# Fitting a helical minibinder to ATP synthase subunit F

A surface rich in aliphatic side chains poses a particular chemical problem. Burying it is favorable, but one greasy patch looks much like another, and any backbone polar group covered along the way needs a partner. The target here, ATP synthase subunit F from Bacillota, offered such a surface, formed from strands, helices and loops.

Target sequence: MRMFAVADEPDVLTGLRLSGIEGKLAADRKEAEVCVNEVEQNPQIAVLLITENCAAMIPETVKRLRLSSLNPLLVVIPGIAGSSRAKDSITGLIREAIGIKI

Starting minibinder, 92 residues: SEEGKAIEKKIKILNELIKKLIEKAIKYEKAEKEALKKLEEEAKKKGPEEVKKEIEEVKKIGKLYKKLIESILIQLFIYLIILARRYRRNNN

Co-folded model of the target and the binder:
Amino acid sequence: MRMFAVADEPDVLTGLRLSGIEGKLAADRKEAEVCVNEVEQNPQIAVLLITENCAAMIPETVKRLRLSSLNPLLVVIPGIAGSSRAKDSITGLIREAIGIKI
Amino acid sequence: SEEGKAIEKKIKILNELIKKLIEKAIKYEKAEKEALKKLEEEAKKKGPEEVKKEIEEVKKIGKLYKKLIESILIQLFIYLIILARRYRRNNN
């Protein structure tokens, strides 16, 4: 059993991968609905993490998940808005230091 | 009861996910400290201004990561409380 993230920002997904949490980028309502539907169909996913912005794209789906509540459990996470142009090199240093492999 | 068993199973799964997340967060903190130490040593070679930006970026990413992990953990603990109450109700 694992967690899975649906996020509108690549930086959020990068941060979550440092903790071994997989996820998928969703840039609009259609992509967010597809991602969430795929998560709901996967019984190995116990917790769905979704950014506030993605949740706002699909409010009816979020409401349904909160009401049905047991599989998956819904966690709304804050967006990490911002730019980091040196992020790939810093991520590489961190991965090397902790032994996380691509 | 069947519902009580399903709730108990979910509680166990959630506890395991929380433990794994905490372990990875601790590993990340250690790696961050090591990366900052290496960057400080590199500052002696390259000059402090170039390395200063890298140090600031590592600290910025670490702060954002910590806030994200704390938000997730708080919500998972809230779910544990809700599920524990449901489990008690189903078991009387």

Every structure and binding effect described here was computed, and none was measured. Each trial made a pair of swaps in the binder and was compared with the current lead, the best design up to that point.

## Trial 1: Ala6 to Glu, Lys63 to Asn

The variant scored about level with the starting design, which remained the current lead. Neither position touched the target consistently, before or after. Binder Lys10 lost its hold on target Leu70, at no evident net cost.

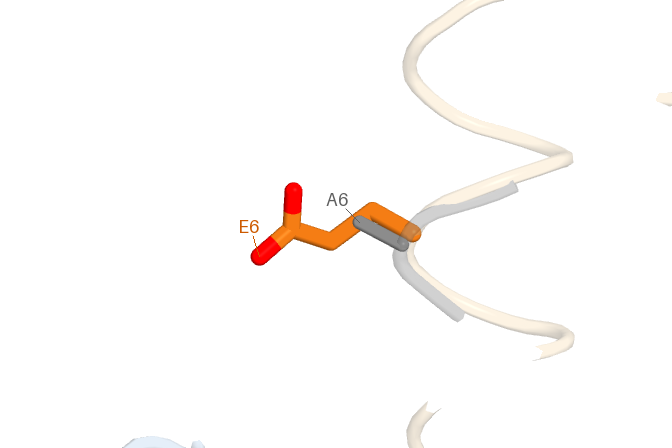
Ala6 to Glu, with no target residue near enough to draw; close-ups show old side chains in gray, new ones in orange and target residues in blue. Here and below, any dashes link polar atoms that lie close in one sampled model; the description keeps to bonds found in a majority of the models.

## Trial 2: Lys24 to Arg, Ser71 to Ala

The modelled interaction was essentially unchanged, and neither swap was kept. Arg24 lay against target Ser19, as lysine had, and also reached target Ile100. Ala71 preserved the contact with target Pro78, suggesting that the serine hydroxyl was dispensable.

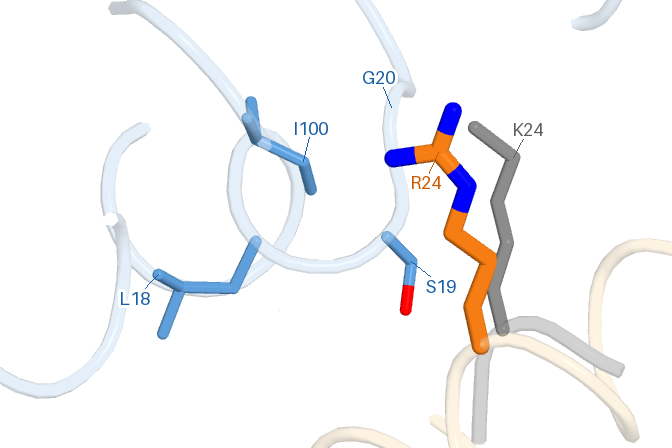
Lys24 to Arg, beside target Leu18, Ser19, Gly20 and Ile100.

## Trial 3: Ala6 to Glu, Tyr28 to Phe

This pair scored above the starting design and became the current lead. Glu6 again had no lasting contact. Tyr28, in the first helix, had met target Leu18 and Ile94, while Phe28 met only Leu18. Removing a hydroxyl may have suited that nonpolar neighbor, but the phenylalanine was never tested alone.

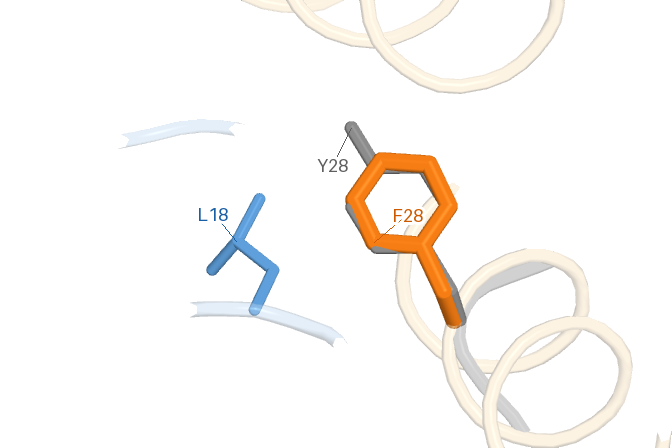
Tyr28 to Phe beside target Leu18, with the old binder laid onto the new pose.

## Trial 4: Leu21 to Lys, Ile74 to Gln

The variant scored far below the current lead and could not be placed reliably on the target. Leu21 had grazed target Met3, Ser19 and Ile21, and Ile74 had rested against target Ile90. Both swaps brought polar groups to largely nonpolar surroundings, where shedding water was probably costly.

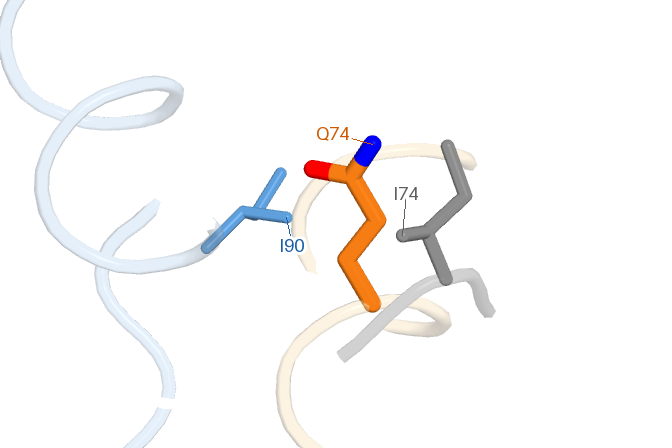
Ile74 to Gln near target Ile90, with the variant laid onto the earlier pose.

## Trial 5: Leu68 to Ile, Arg85 to Ala

The predicted interaction held roughly steady, so the current lead stayed. Ile68 covered target Val12, Leu16 and Ile77 as leucine had, suggesting that this patch accepted either isomer. Ala85 gave up arginine's contact and backbone hydrogen bond with target Ala97, which were apparently not essential.

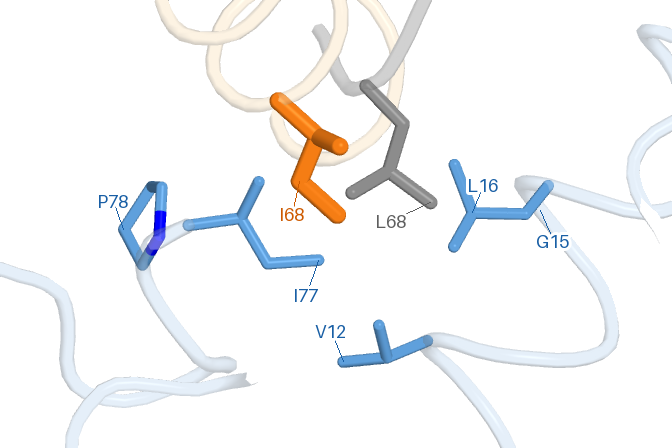
Leu68 to Ile among target Val12, Gly15, Leu16, Ile77 and Pro78.

## Trial 6: Gln75 to Leu, Tyr79 to Val

The modelled interaction got much weaker, and no dependable pose emerged. Both original residues, in the second helix, had lain along a target strand. Gln75 had covered target Val75 and hydrogen-bonded to the backbone of Val76, while Tyr79 had covered target Leu73 and Leu74 and bonded to the latter's backbone. Aliphatic replacements probably left that strand without polar partners.

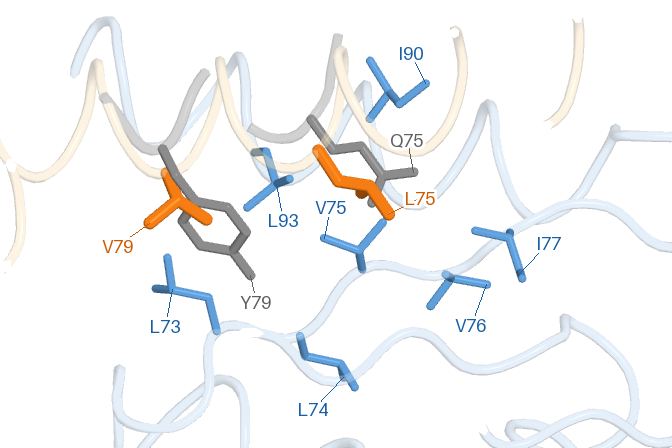
Gln75 to Leu and Tyr79 to Val along target Leu73 to Ile77, with the variant laid onto the earlier pose.

## Trial 7: Leu83 to Arg, Arg85 to Met

These swaps scored below the current lead. Leu83 had brushed target Leu70 and Arg85 had held target Ala97, but neither replacement found a steady partner. The binder shifted, and its Leu76 left target Met3. Since losing Arg85 had been tolerated in trial 5, Arg83 was the likelier cause, though methionine could have contributed.

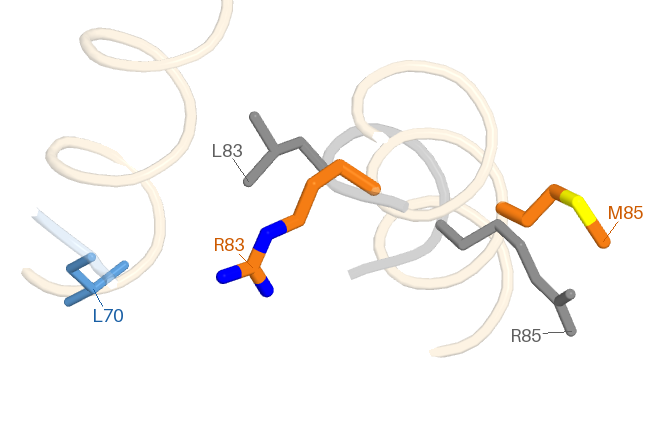
Leu83 to Arg and Arg85 to Met, with target Leu70 drawn and the old binder laid onto the new pose.

## Trial 8: Leu83 to Val, Arg86 to Gln

The modelled interaction got weaker. Val83 still skimmed target Leu70, but neutral Gln86 could not maintain arginine's salt bridge to target Glu96. That lost charge pair was a plausible cause, although binder Ser71 and Leu76 also lost contacts.

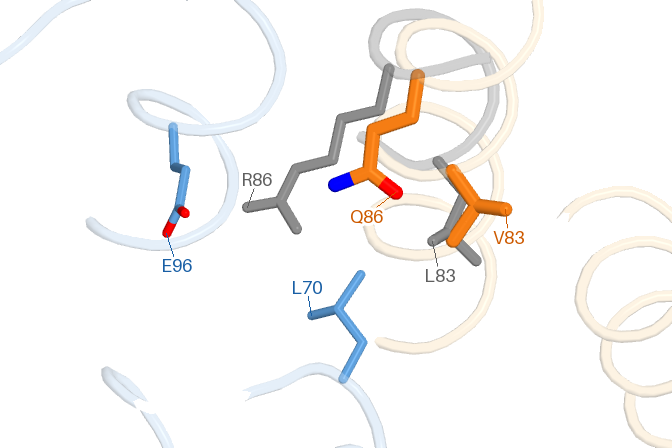
Leu83 to Val and Arg86 to Gln, with target Leu70 and Glu96.

## Trial 9: Lys10 to Asn, Leu21 to Arg

This variant fell far below the current lead, with its placement uncertain. Lys10 had only lightly touched target Leu70 and Asn71. Position 21 had now twice received a positive charge in a variant that scored far lower, hinting that its spot near target Met3 and Ile21 disfavored one.

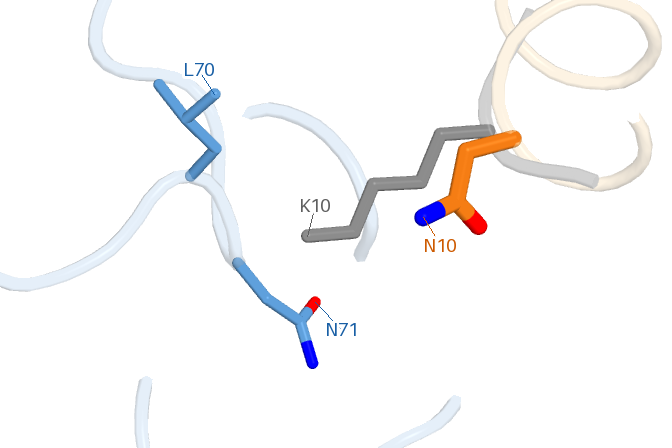
Lys10 to Asn near target Leu70 and Asn71, with the variant laid onto the earlier pose.

## Trial 10: Leu14 to Trp, Leu76 to Ile

Predicted binding weakened sharply, leaving no trustworthy pose. Leu14 had sat against target Leu73, and Leu76 against target Met3 and Val47. Both swaps stayed hydrophobic, so shape was the likely problem, whether the bulk of tryptophan or the branch near the backbone in isoleucine.

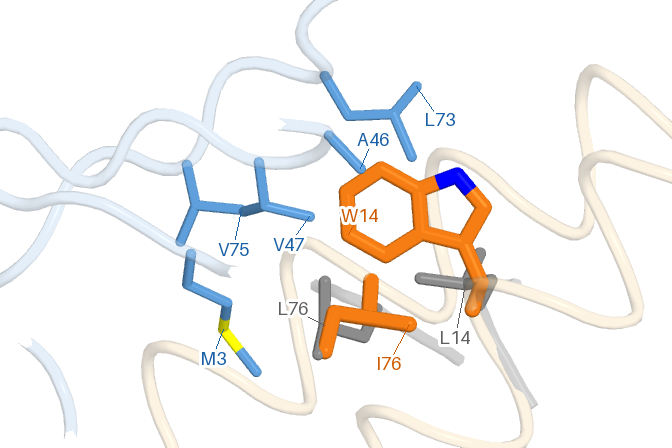
Leu14 to Trp and Leu76 to Ile near target Met3, Val47 and Leu73, with the variant laid onto the earlier pose.

## Trial 11: Leu17 to Arg, Leu68 to Ala

The pair scored far below the current lead and did not dock convincingly. Leu17 had lain against target Arg2 and Met3, where another arginine might be repelled. Alanine was probably too short to cover target Val12, Leu16 and Ile77, as both leucine and isoleucine had at position 68.

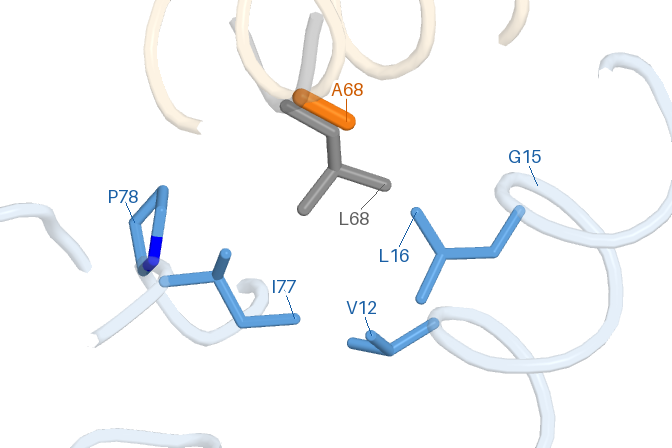
Leu68 to Ala facing target Val12, Leu16 and Ile77, with the variant laid onto the earlier pose.

## Trial 12: Leu17 to Ala, Ile72 to Leu

A much weaker modelled interaction followed, again without a reliable pose. Ala17 removed most of the side chain that had met target Arg2 and Met3. Ile72 had fitted against target Leu49 and Ile77, and moving its branch may have spoiled that fit. Either swap could have been responsible.

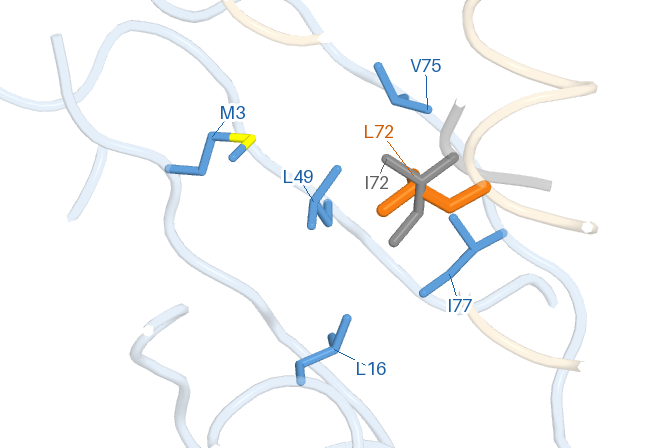
Ile72 to Leu among target Met3, Leu16, Leu49, Val75 and Ile77.

## Trial 13: Leu64 to Phe, Arg86 to Ala

The result scored below the current lead. Phe64 traded leucine's contact with target Asp11 for target Val12, Gly79 and Ile80, while binder Leu68 lost Val12, perhaps crowded out by the ring. Ala86 removed the salt bridge to target Glu96, echoing trial 8.

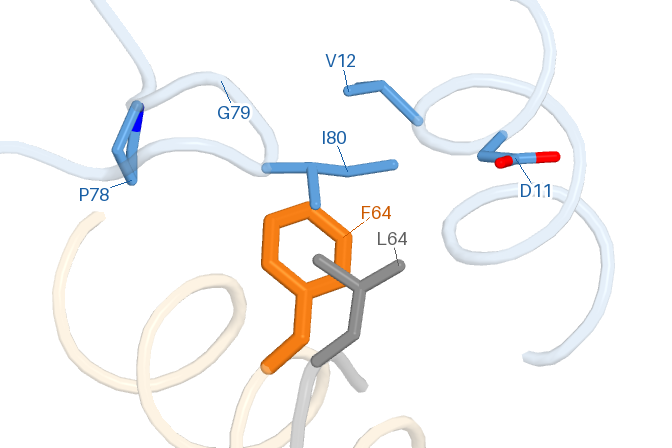
Leu64 to Phe near target Asp11, Val12, Gly79 and Ile80.

## Trial 14: Leu17 to Met, Tyr65 to Ile

The modelled interaction got far weaker. Met17 kept target Arg2 and Met3 and added Met1 and Val47, but binder Leu76 lost its contact with Met3. Ile65 still touched target Leu18, yet lacked tyrosine's hydrogen bond to target Ser19. Wider contact at position 17 evidently did not ensure a better fit overall.

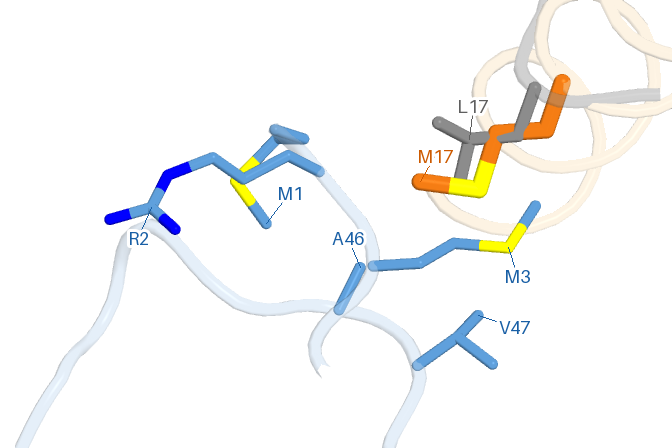
Leu17 to Met beside target Met1, Arg2, Met3 and Val47.

## Trial 15: Lys24 to Leu, Ile78 to Val

The variant scored far below the current lead, and its pose was unresolved. Lys24 had lain against target Ser19, where arginine also served, so a long polar side chain may have suited that spot. Valine shortened the side chain that had reached target Leu93 and Ile94, possibly leaving a gap.

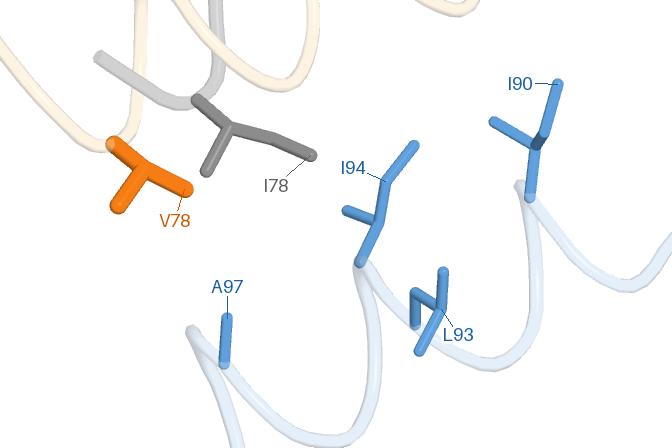
Ile78 to Val near target Ile90, Leu93, Ile94 and Ala97.

## Trial 16: Tyr79 to Val, Arg85 to Leu

Predicted binding weakened, and the binder shifted. Val79 kept target Leu73 but lost Leu74, its backbone hydrogen bond, and Leu93. Leu85 made no lasting contact in place of arginine's with target Ala97. The drop was milder than in trial 6, which also carried Val79, suggesting that Gln75 mattered too.

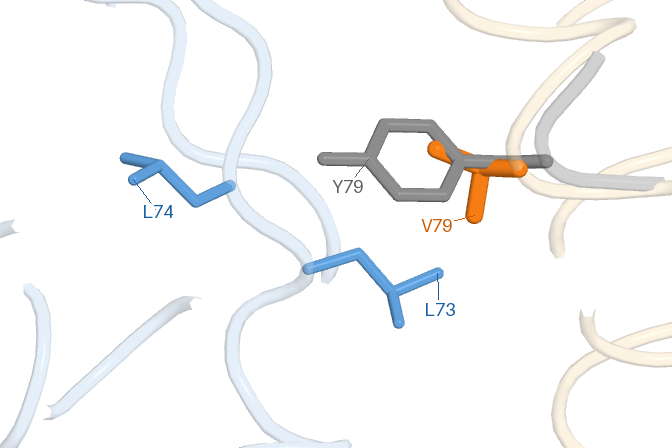
Tyr79 to Val beside target Leu73 and Leu74, with the old binder laid onto the new pose.

## Trial 17: Glu57 to Arg, Lys67 to Gly

The modelled interaction got stronger, and this variant became the current lead, retaining Glu6 and Phe28. Position 57 had no steady contact in either form. Lys67 had leaned on target Pro78, whereas Gly67 only grazed target Pro78, Ser83 and Ala86.

The pose shifted, with binder Glu29 gaining a hydrogen bond to the backbone of target Ile90 and binder Lys10 one to target Asn71, while some other contacts lapsed. Removing the lysine may have made room for this arrangement, but the charge reversal at position 57 could also have helped.

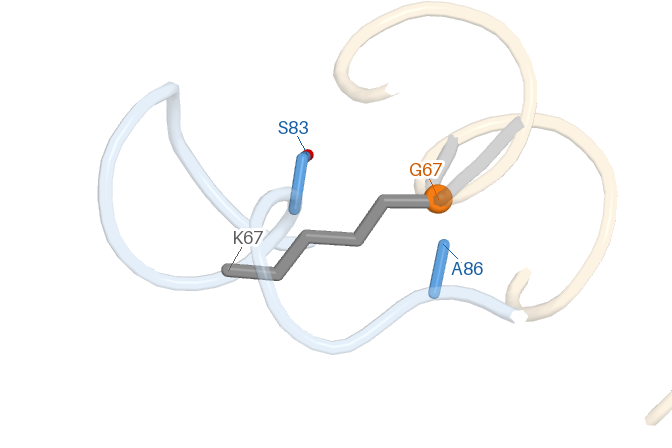
Lys67 to Gly near target Ser83 and Ala86, with the old binder laid onto the new pose.

## Trial 18: Lys53 to Arg, Ile72 to Leu

This pair scored far below the new current lead, with no credible placement. Lys53 had made no steady contact, and arginine preserved its charge. Suspicion therefore fell on Leu72, shared with trial 12: the surface at target Leu49 and Ile77 appeared to distinguish between isomers.

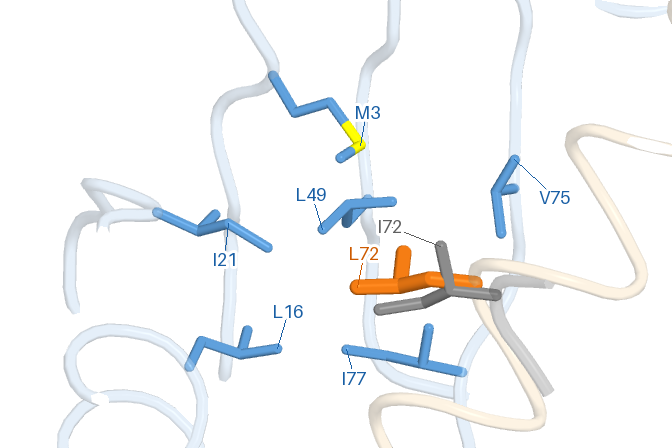
Ile72 to Leu near target Leu49, Val75 and Ile77, with the variant laid onto the earlier pose.

## Trial 19: Leu14 to Lys, Lys66 to Phe

The modelled interaction got much weaker, and the pose became uncertain. Lys14 put a charge where leucine had covered target Leu73. Lys66 had lain against target Ile90 and Leu93 while hydrogen-bonding to the backbone of target Asp88, a bond that a phenyl ring could not supply.

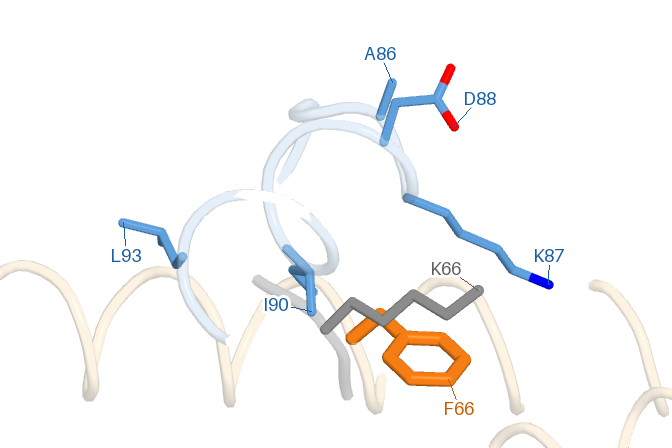
Lys66 to Phe near target Asp88, Ile90 and Leu93.

## The final design and the target's preferences

The best design came from trial 17 and carried Ala6 to Glu, Tyr28 to Phe, Glu57 to Arg and Lys67 to Gly. It scored far above the start, with a confidently predicted interface.

Final sequence: SEEGKEIEKKIKILNELIKKLIEKAIKFEKAEKEALKKLEEEAKKKGPEEVKKEIERVKKIGKLYKGLIESILIQLFIYLIILARRYRRNNN

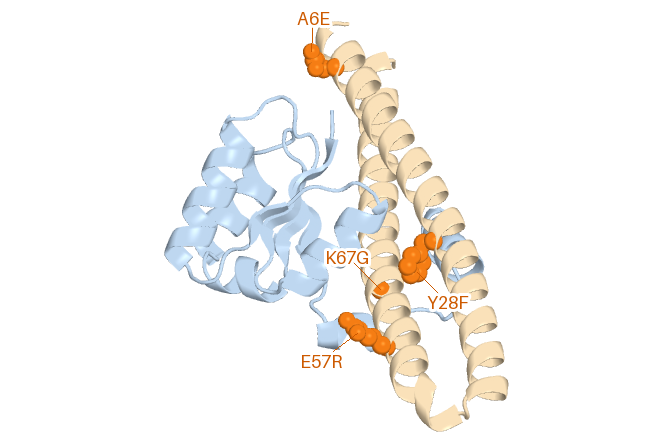
The final complex, with the target in pale blue, the binder in pale orange and side chains that differ from the start as orange spheres.

The predictions favored a closely fitted aliphatic core, though paired swaps left individual contributions uncertain. Binder Leu14, Leu17 and Leu76 covered target Leu73, Met3 and Val47, respectively. Position 72 appeared to need isoleucine against target Leu49 and Ile77, whereas position 68 accepted leucine or isoleucine.

They also favored polar groups at particular places: binder Gln75 and Tyr79 for the target's strand backbone, Tyr65 for target Ser19, Lys66 for the backbone of target Asp88, and lysine or arginine at binder position 24. Arg86 seemed useful in the earlier pose, although its salt bridge was not part of the final interface. Phenylalanine at binder position 28 and glycine at 67 each accompanied a gain.

The changes to avoid, by these predictions, were charged or polar side chains at binder positions 14, 17, 21 and 74, shrinking or reshaping the core residues, and replacing hydrogen-bonding side chains with purely hydrophobic ones along the target's strand.